# Mutating a nanobody against a DUF1476 protein

The target is a DUF1476 domain-containing protein from Rhizobiaceae.

Target sequence: MNALKLRANAHEIGYALDEKNQFLASARRNKRLGQWAGEMLGKSDVDAYADAVVLSGLERHNGEFAHIRRDFDSAGVGVSDEDIHSQMSNMLRDVLLEMRKV

Starting nanobody, numbered sequentially rather than by an antibody scheme: QVQLQESGGGLVQAGGSLRLSCAASGSIDNILFMGWYRQAPGKLRELVAAIIFDELPVYADSVKGRFTISRDNAKNTVYLQMNSLKAEDTAVYYCNARGVSRGKKYNYWGQGTQVTVSS

Predicted structure:
Amino acid sequence: MNALKLRANAHEIGYALDEKNQFLASARRNKRLGQWAGEMLGKSDVDAYADAVVLSGLERHNGEFAHIRRDFDSAGVGVSDEDIHSQMSNMLRDVLLEMRKV
Amino acid sequence: QVQLQESGGGLVQAGGSLRLSCAASGSIDNILFMGWYRQAPGKLRELVAAIIFDELPVYADSVKGRFTISRDNAKNTVYLQMNSLKAEDTAVYYCNARGVSRGKKYNYWGQGTQVTVSS
Repeated sequence: MNALKLRANAHEIGYALDEKNQFLASARRNKRLGQWAGEMLGKSDVDAYADAVVLSGLERHNGEFAHIRRDFDSAGVGVSDEDIHSQMSNMLRDVLLEMRKV
Repeated sequence: QVQLQESGGGLVQAGGSLRLSCAASGSIDNILFMGWYRQAPGKLRELVAAIIFDELPVYADSVKGRFTISRDNAKNTVYLQMNSLKAEDTAVYYCNARGVSRGKKYNYWGQGTQVTVSS
């Protein structure tokens, strides 16, 4: 087998696994983010709210943030954009640490 | 490439049930999301139900409690069990699969299957 071909195939597989992990980490982070936001909004079904936030992130870039921002504004929940982004960063770090231990 | 084969649509009376199936083939190890959208005449396509990570079902509020999404991992097939059907459920239902292949994100659609609910 050609050594160059082996390296190209390994790179492609490694790249696909990196994209898969990014997709999974983002979705898992958004579930946690939606749970947090649902609690802040006083939702009776926090898991259903979190599912809607995950779906918003799957539909468009930054959809999860826009979903929560809209609902916080509508409900008068006084959480700043900076605080939401801090939650998003902290939750992503936690998700990545959990995935790395597998 | 992922190919999606839909089945199970048809005509049913209000209050009745249908089960939709969507079989995925091709680069299926990279599918991270499978689900169903629907589009009624004159309306935008809307999410009905999806499975994320083979473990997390999500539902639109309009169908929660009436529809159940499930996946058969051995067949790489997702099912939508639709109970207590209403006239407003009339639409073309599209299977959707999302994931990553060869470093690119992908979003595949089936051709759609008609569901018609009559009174």

All structures and binding effects described here are predictions, not measurements.

## Round 1

Would mutating the binder's phenylalanine 53 to glutamate, in CDR2, be favored for engaging the target?

Result: No, predicted binding is about the same, and the starting design remains the current lead. Glutamate keeps the ring's contact with target Leu24 and also reaches Lys20, while binder Tyr59 gains a backbone hydrogen bond to target Asp51. The ring appears dispensable.

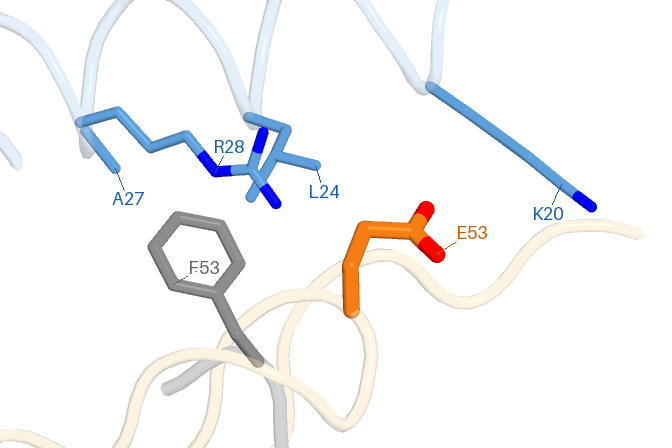
Phenylalanine 53 (gray) to glutamate (orange), with target Lys20, Leu24, Ala27 and Arg28 in blue. Only one of the repeated predictions is pictured each time, with dashes for its possible hydrogen bonds; a bond that most other predictions lack is treated as absent in the text.

## Round 2

Is glycine 103 to valine, in CDR3, predicted to tighten binding?

Result: No, the variant is expected to bind about as tightly, so glycine stays. Glycine only grazes target Tyr15 and Glu19, and valine finds no lasting contact for its hydrophobic side chain.

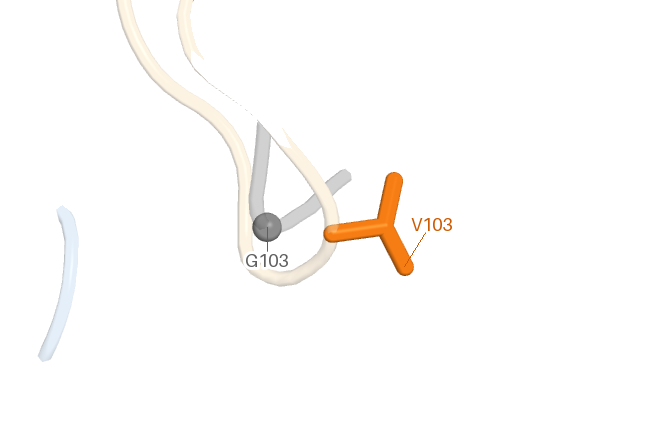
Glycine 103 to valine, with the old binder overlaid on the new pose and no target residue close enough to draw.

## Round 3

With phenylalanine 33 to methionine in CDR1 and arginine 102 to glycine in CDR3, is the binder expected to bind less or more avidly?

Result: More avidly, by prediction, and both mutations enter the current lead. Methionine lies against target Phe23 and Leu58, as the ring did, while glycine gives up arginine's salt bridge to target Glu12. Binder Ile52 shifts from target Leu58 to Leu24, binder Leu56 meets target Arg28, and the binder's Tyr59 backbone hydrogen-bonds to target Asp51. Flexible methionine may help CDR2 settle, but this round cannot credit either mutation alone.

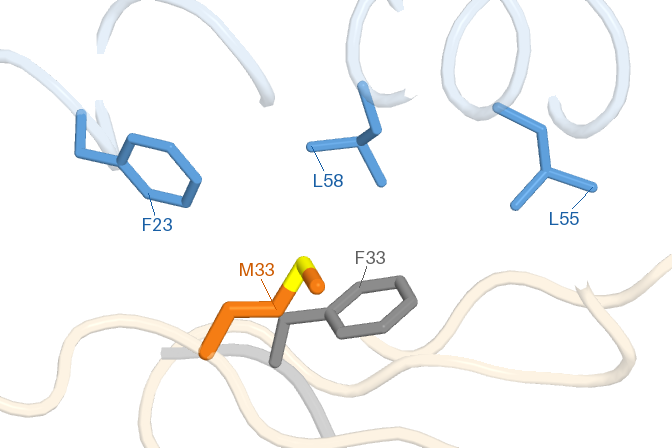
Phenylalanine 33 to methionine, with target Phe23, Leu55 and Leu58.

## Round 4

Do aspartate 29 to glutamine in CDR1 and alanine 50 to valine in CDR2 make a better binder?

Result: No, a worse one is predicted, and neither is kept. Glutamine loses aspartate's faint contact with target Lys20. Alanine skims target Leu58, and valine merely skims Leu55 as well. Although binder Glu55 reaches target Leu24, packing is lost between binder Leu32 and target Lys20, and between binder Tyr37 and Leu47 and target Glu59. Either mutation could be responsible.

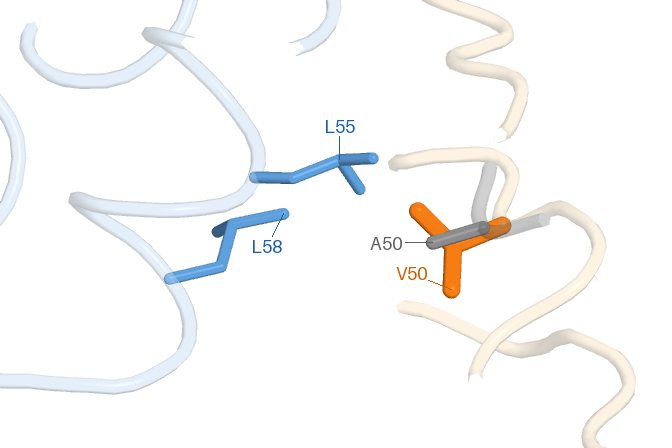
Alanine 50 to valine, with target Leu55 and Leu58.

## Round 5

Would a variant changing aspartate 29 to phenylalanine be preferred over the current lead?

Result: No, the current lead is predicted to bind better and is retained. The ring finds no stable partner, binder Leu47 loses target Glu59, and binder Asp61 approaches the similarly charged target Asp45. Both replacements at position 29 remove a negative charge near target Lys20, so a loose attraction may matter here.

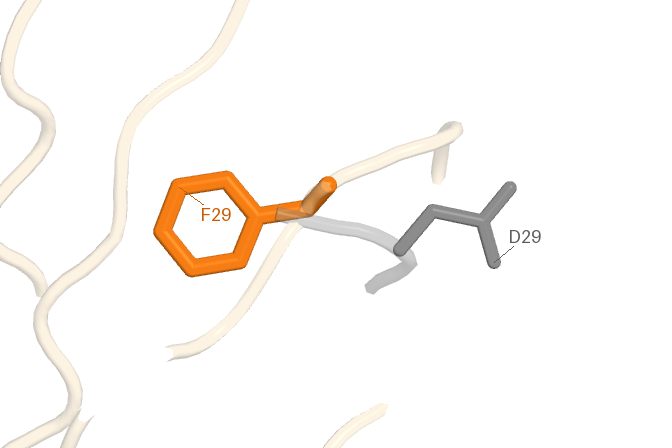
Aspartate 29 to phenylalanine, with the old binder overlaid on the new pose and no target residue close enough to draw.

## Round 6

Does valine 58 to alanine, in CDR2, tighten modelled binding?

Result: Yes, tighter binding is predicted, and alanine is carried forward. It touches the same target residues as valine: Asp51, Val54 and Leu55. The gain comes despite a lost salt bridge between binder Lys64 and target Asp47. A lone methyl group may fit more comfortably against this helix than a branched side chain.

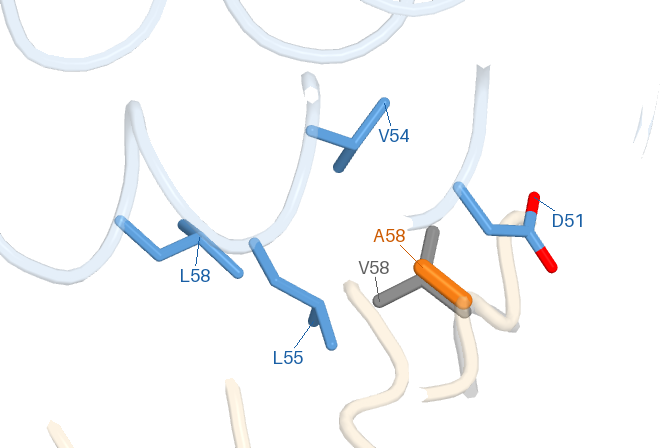
Valine 58 to alanine, with target Asp51, Val54, Leu55 and Leu58.

## Round 7

Is binding expected to be less or more avid after changing glycine 102 to serine, in CDR3?

Result: About equally avid in the prediction, so glycine stays. Glycine brushes target Glu19, whereas serine's hydroxyl finds no consistent partner on the target. Binder Arg98 stops packing against target Leu58, without evident cost.

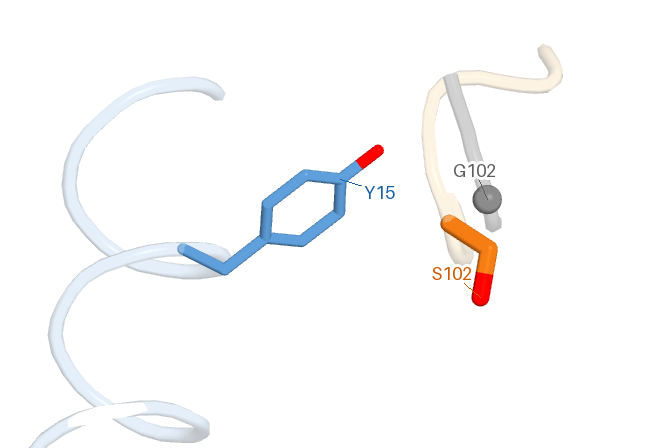
Glycine 102 to serine, with target Tyr15.

## Round 8

Does phenylalanine 53 to glycine, in CDR2, improve the binder?

Result: Yes, it is predicted to, and glycine joins the current lead. The ring rests on target Lys20 and Leu24, which glycine hardly reaches, but neighboring binder Ile52 regains target Leu58. Since glutamate here made little difference, the benefit may come from glycine's small size or backbone freedom letting the loop settle.

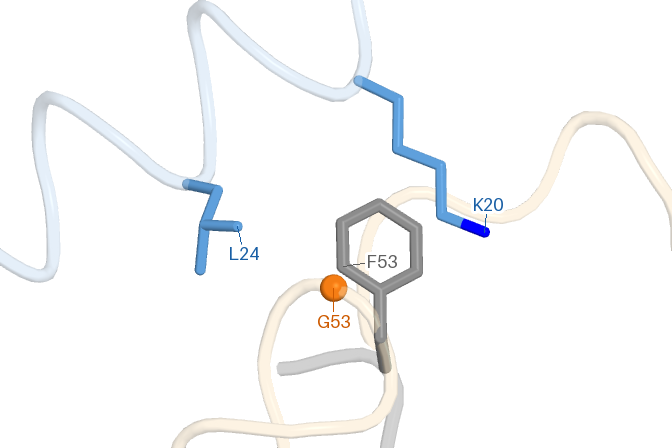
Phenylalanine 53 to glycine, with target Lys20 and Leu24.

## Round 9

Would leucine 56 to isoleucine, in CDR2, be favored for engaging the target?

Result: No, the current lead is predicted to bind far better and keeps leucine. Leucine covers target Ala27 and Arg28, while isoleucine retains only Arg28, and binder Ile52 loses target Leu24. The two side chains are isomers, so branching next to the backbone probably spoils the fit.

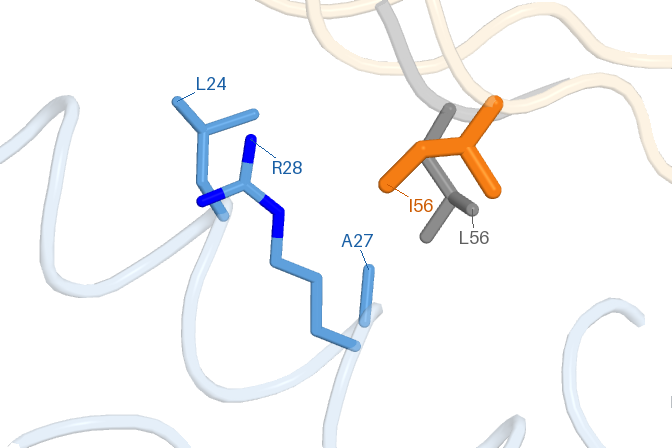
Leucine 56 to isoleucine, with target Leu24, Ala27 and Arg28.

## Round 10

Is leucine 32 to valine, in CDR1, expected to tighten binding?

Result: No, computed binding is about as tight, and leucine stays. The shorter valine keeps target Lys20 and Phe23 but loses Glu19, and binder Met33 parts from target Leu58. New backbone hydrogen bonds from binder Gly102 and Gly103 to target Glu19 may compensate.

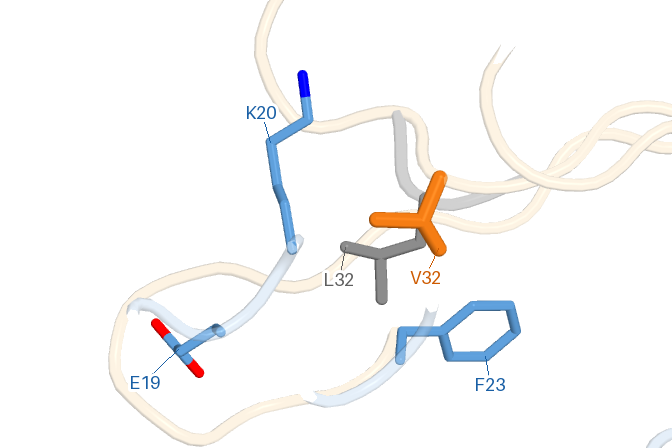
Leucine 32 to valine, with target Glu19, Lys20 and Phe23.

## Round 11

Does reverting methionine 33 to phenylalanine make modelled binding less or more avid?

Result: Less avid, by prediction, so methionine stays. Both residues lie against target Phe23 and Leu58, so the contacts do not explain the difference. This single reversal does suggest that methionine contributed to the gain in round 3.

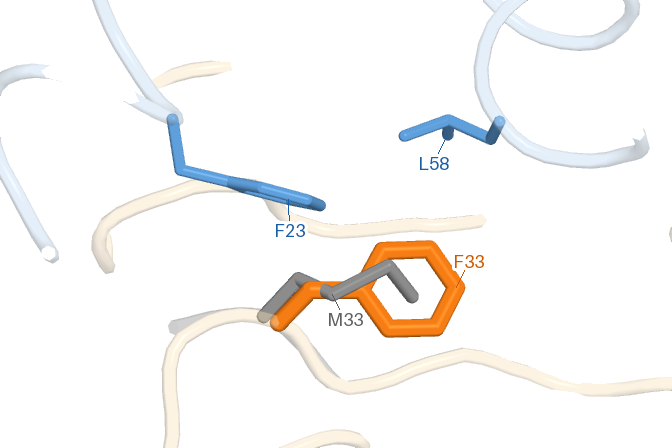
Methionine 33 to phenylalanine, with target Phe23 and Leu58.

## Round 12

Does isoleucine 28 to threonine, in CDR1, make a better binder?

Result: No, the prediction is much the same, and isoleucine stays. Neither residue holds a contact with the target, which probably explains why a more polar side chain is tolerated.

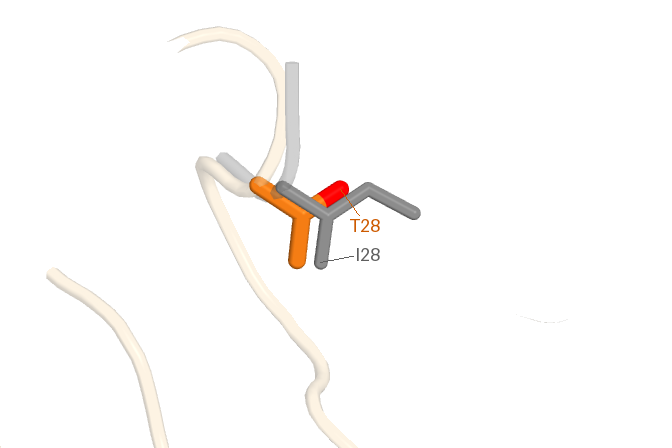
Isoleucine 28 to threonine, with no target residue close enough to draw.

## Round 13

Would a variant changing asparagine 107 to serine, in CDR3, be preferred over the current lead?

Result: No, neither is predicted to bind better, so asparagine remains. One small polar residue replaces another, and neither steadily engages the target.

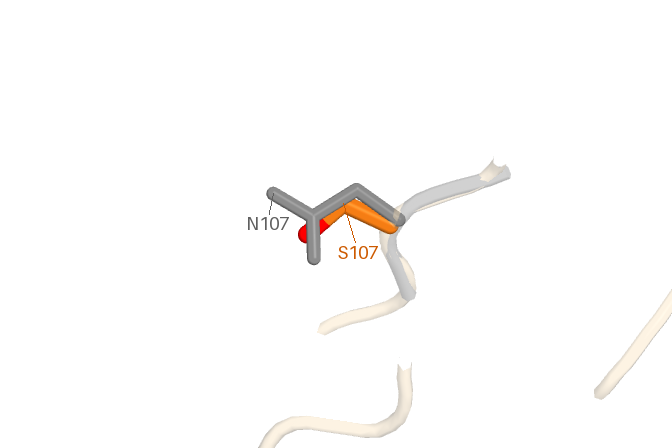
Asparagine 107 to serine, with no target residue near enough to show.

## Round 14

Is leucine 56 to valine predicted to tighten binding?

Result: No, far weaker binding is predicted, and leucine stays. Valine loses both target Ala27 and Arg28. Binder Met33, Ile52 and Lys64 also lose their packing against target Leu58, Leu24 and Asp51, respectively. Like isoleucine, valine branches beside the backbone, supporting the idea that this site needs leucine's shape and reach.

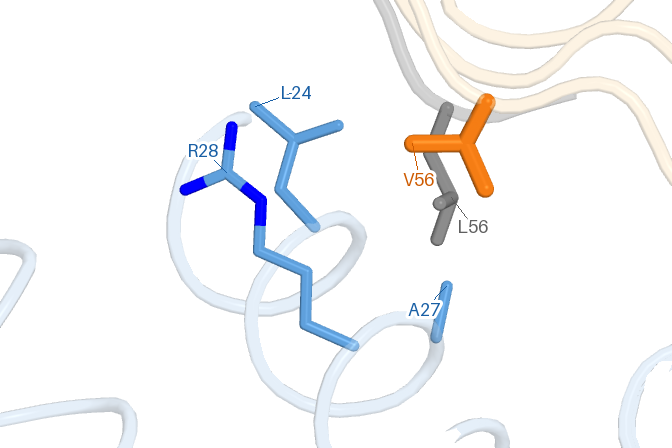
Leucine 56 to valine, with target Leu24, Ala27 and Arg28.

## Round 15

With glutamate 55 to tryptophan, in CDR2, is the binder expected to bind less or more avidly?

Result: Less avidly, by prediction, so glutamate is kept. Glutamate leans on target Leu24 and forms a salt bridge with Arg28, whereas tryptophan only rests against Arg28. Binder Met33, Ile52 and Leu56 lose target Leu58, Leu24 and Arg28, respectively. Both the missing charge and the added bulk may hurt.

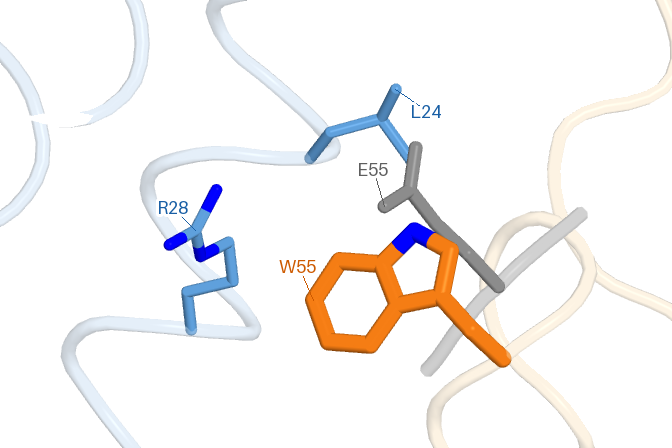
Glutamate 55 to tryptophan, with target Leu24 and Arg28.

## Round 16

Does serine 101 to asparagine, in CDR3, improve the binder?

Result: No, predicted binding is essentially unchanged, and serine stays. Neither residue makes lasting contact with the target. Binder Lys64 picks up packing against target Asp47, with no apparent benefit.

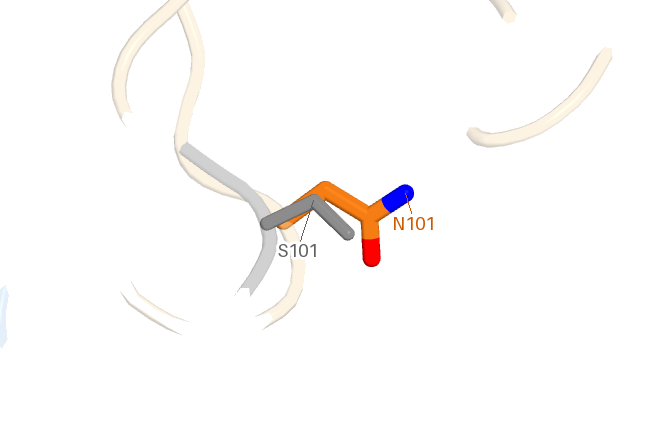
Serine 101 to asparagine, with no target residue close enough to draw.

## Round 17

Would the binder's tyrosine 59 to glutamate, in CDR2, be favored for engaging the target?

Result: No, the current lead is predicted to bind better and keeps tyrosine. The backbone hydrogen bond to target Asp51 survives, but glutamate puts a negative charge beside that aspartate, probably repelling it. Binder Tyr37 loses its hydrogen bond to target Glu59. Binder Lys64 loses one to the backbone of target Asp47, though it also escapes the positive charge of target Lys31.

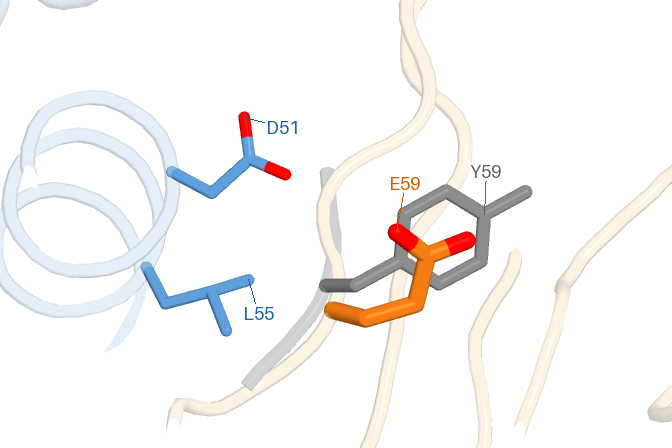
Tyrosine 59 to glutamate, with target Asp51 and Leu55.

## Which design is best overall?

The lead from round 8 is predicted to bind far better than the starting nanobody. It carries phenylalanine 33 to methionine, phenylalanine 53 to glycine, valine 58 to alanine and arginine 102 to glycine.

Final sequence: QVQLQESGGGLVQAGGSLRLSCAASGSIDNILMMGWYRQAPGKLRELVAAIIGDELPAYADSVKGRFTISRDNAKNTVYLQMNSLKAEDTAVYYCNARGVSGGKKYNYWGQGTQVTVSS

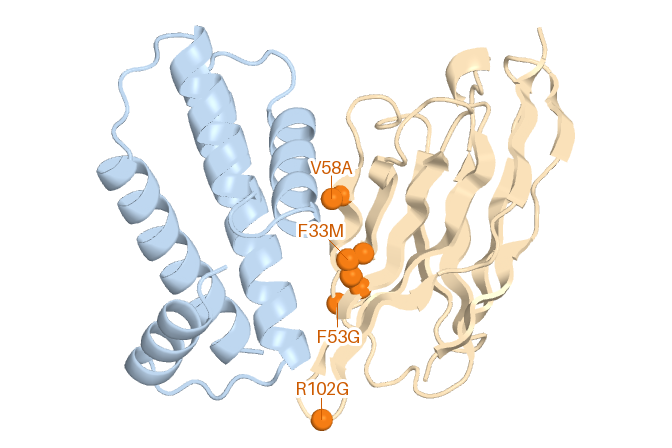
The final complex, with the target pale blue, the binder pale orange and side chains that differ from the start as orange spheres.

## What does this target want from a binder?

The predictions favor well-fitted hydrophobic side chains against the target's helices. Binder Met33 and Ile52 share target Phe23 and Leu58, supported by binder Leu32 and Leu47, while binder Leu56 covers target Ala27 and Arg28. Small residues are preferred nearby: glycine at binder position 53 and alanine at 58.

Polar contacts complete the modelled interface. Binder Asp54, Glu55, Lys64 and Arg98 form salt bridges with target Lys20, Arg28, Asp51 and Glu59, respectively, although only Glu55 is tested by mutation. Binder Tyr37 and the Tyr59 backbone add hydrogen bonds.

Above all, the predictions disfavor isoleucine or valine at binder position 56. They also argue against phenylalanine at 29, 33 or 53, tryptophan at 55, and a negative charge at 59 beside target Asp51. The single mutations tried at binder positions 28, 32, 101, 102, 103 and 107 make little predicted difference.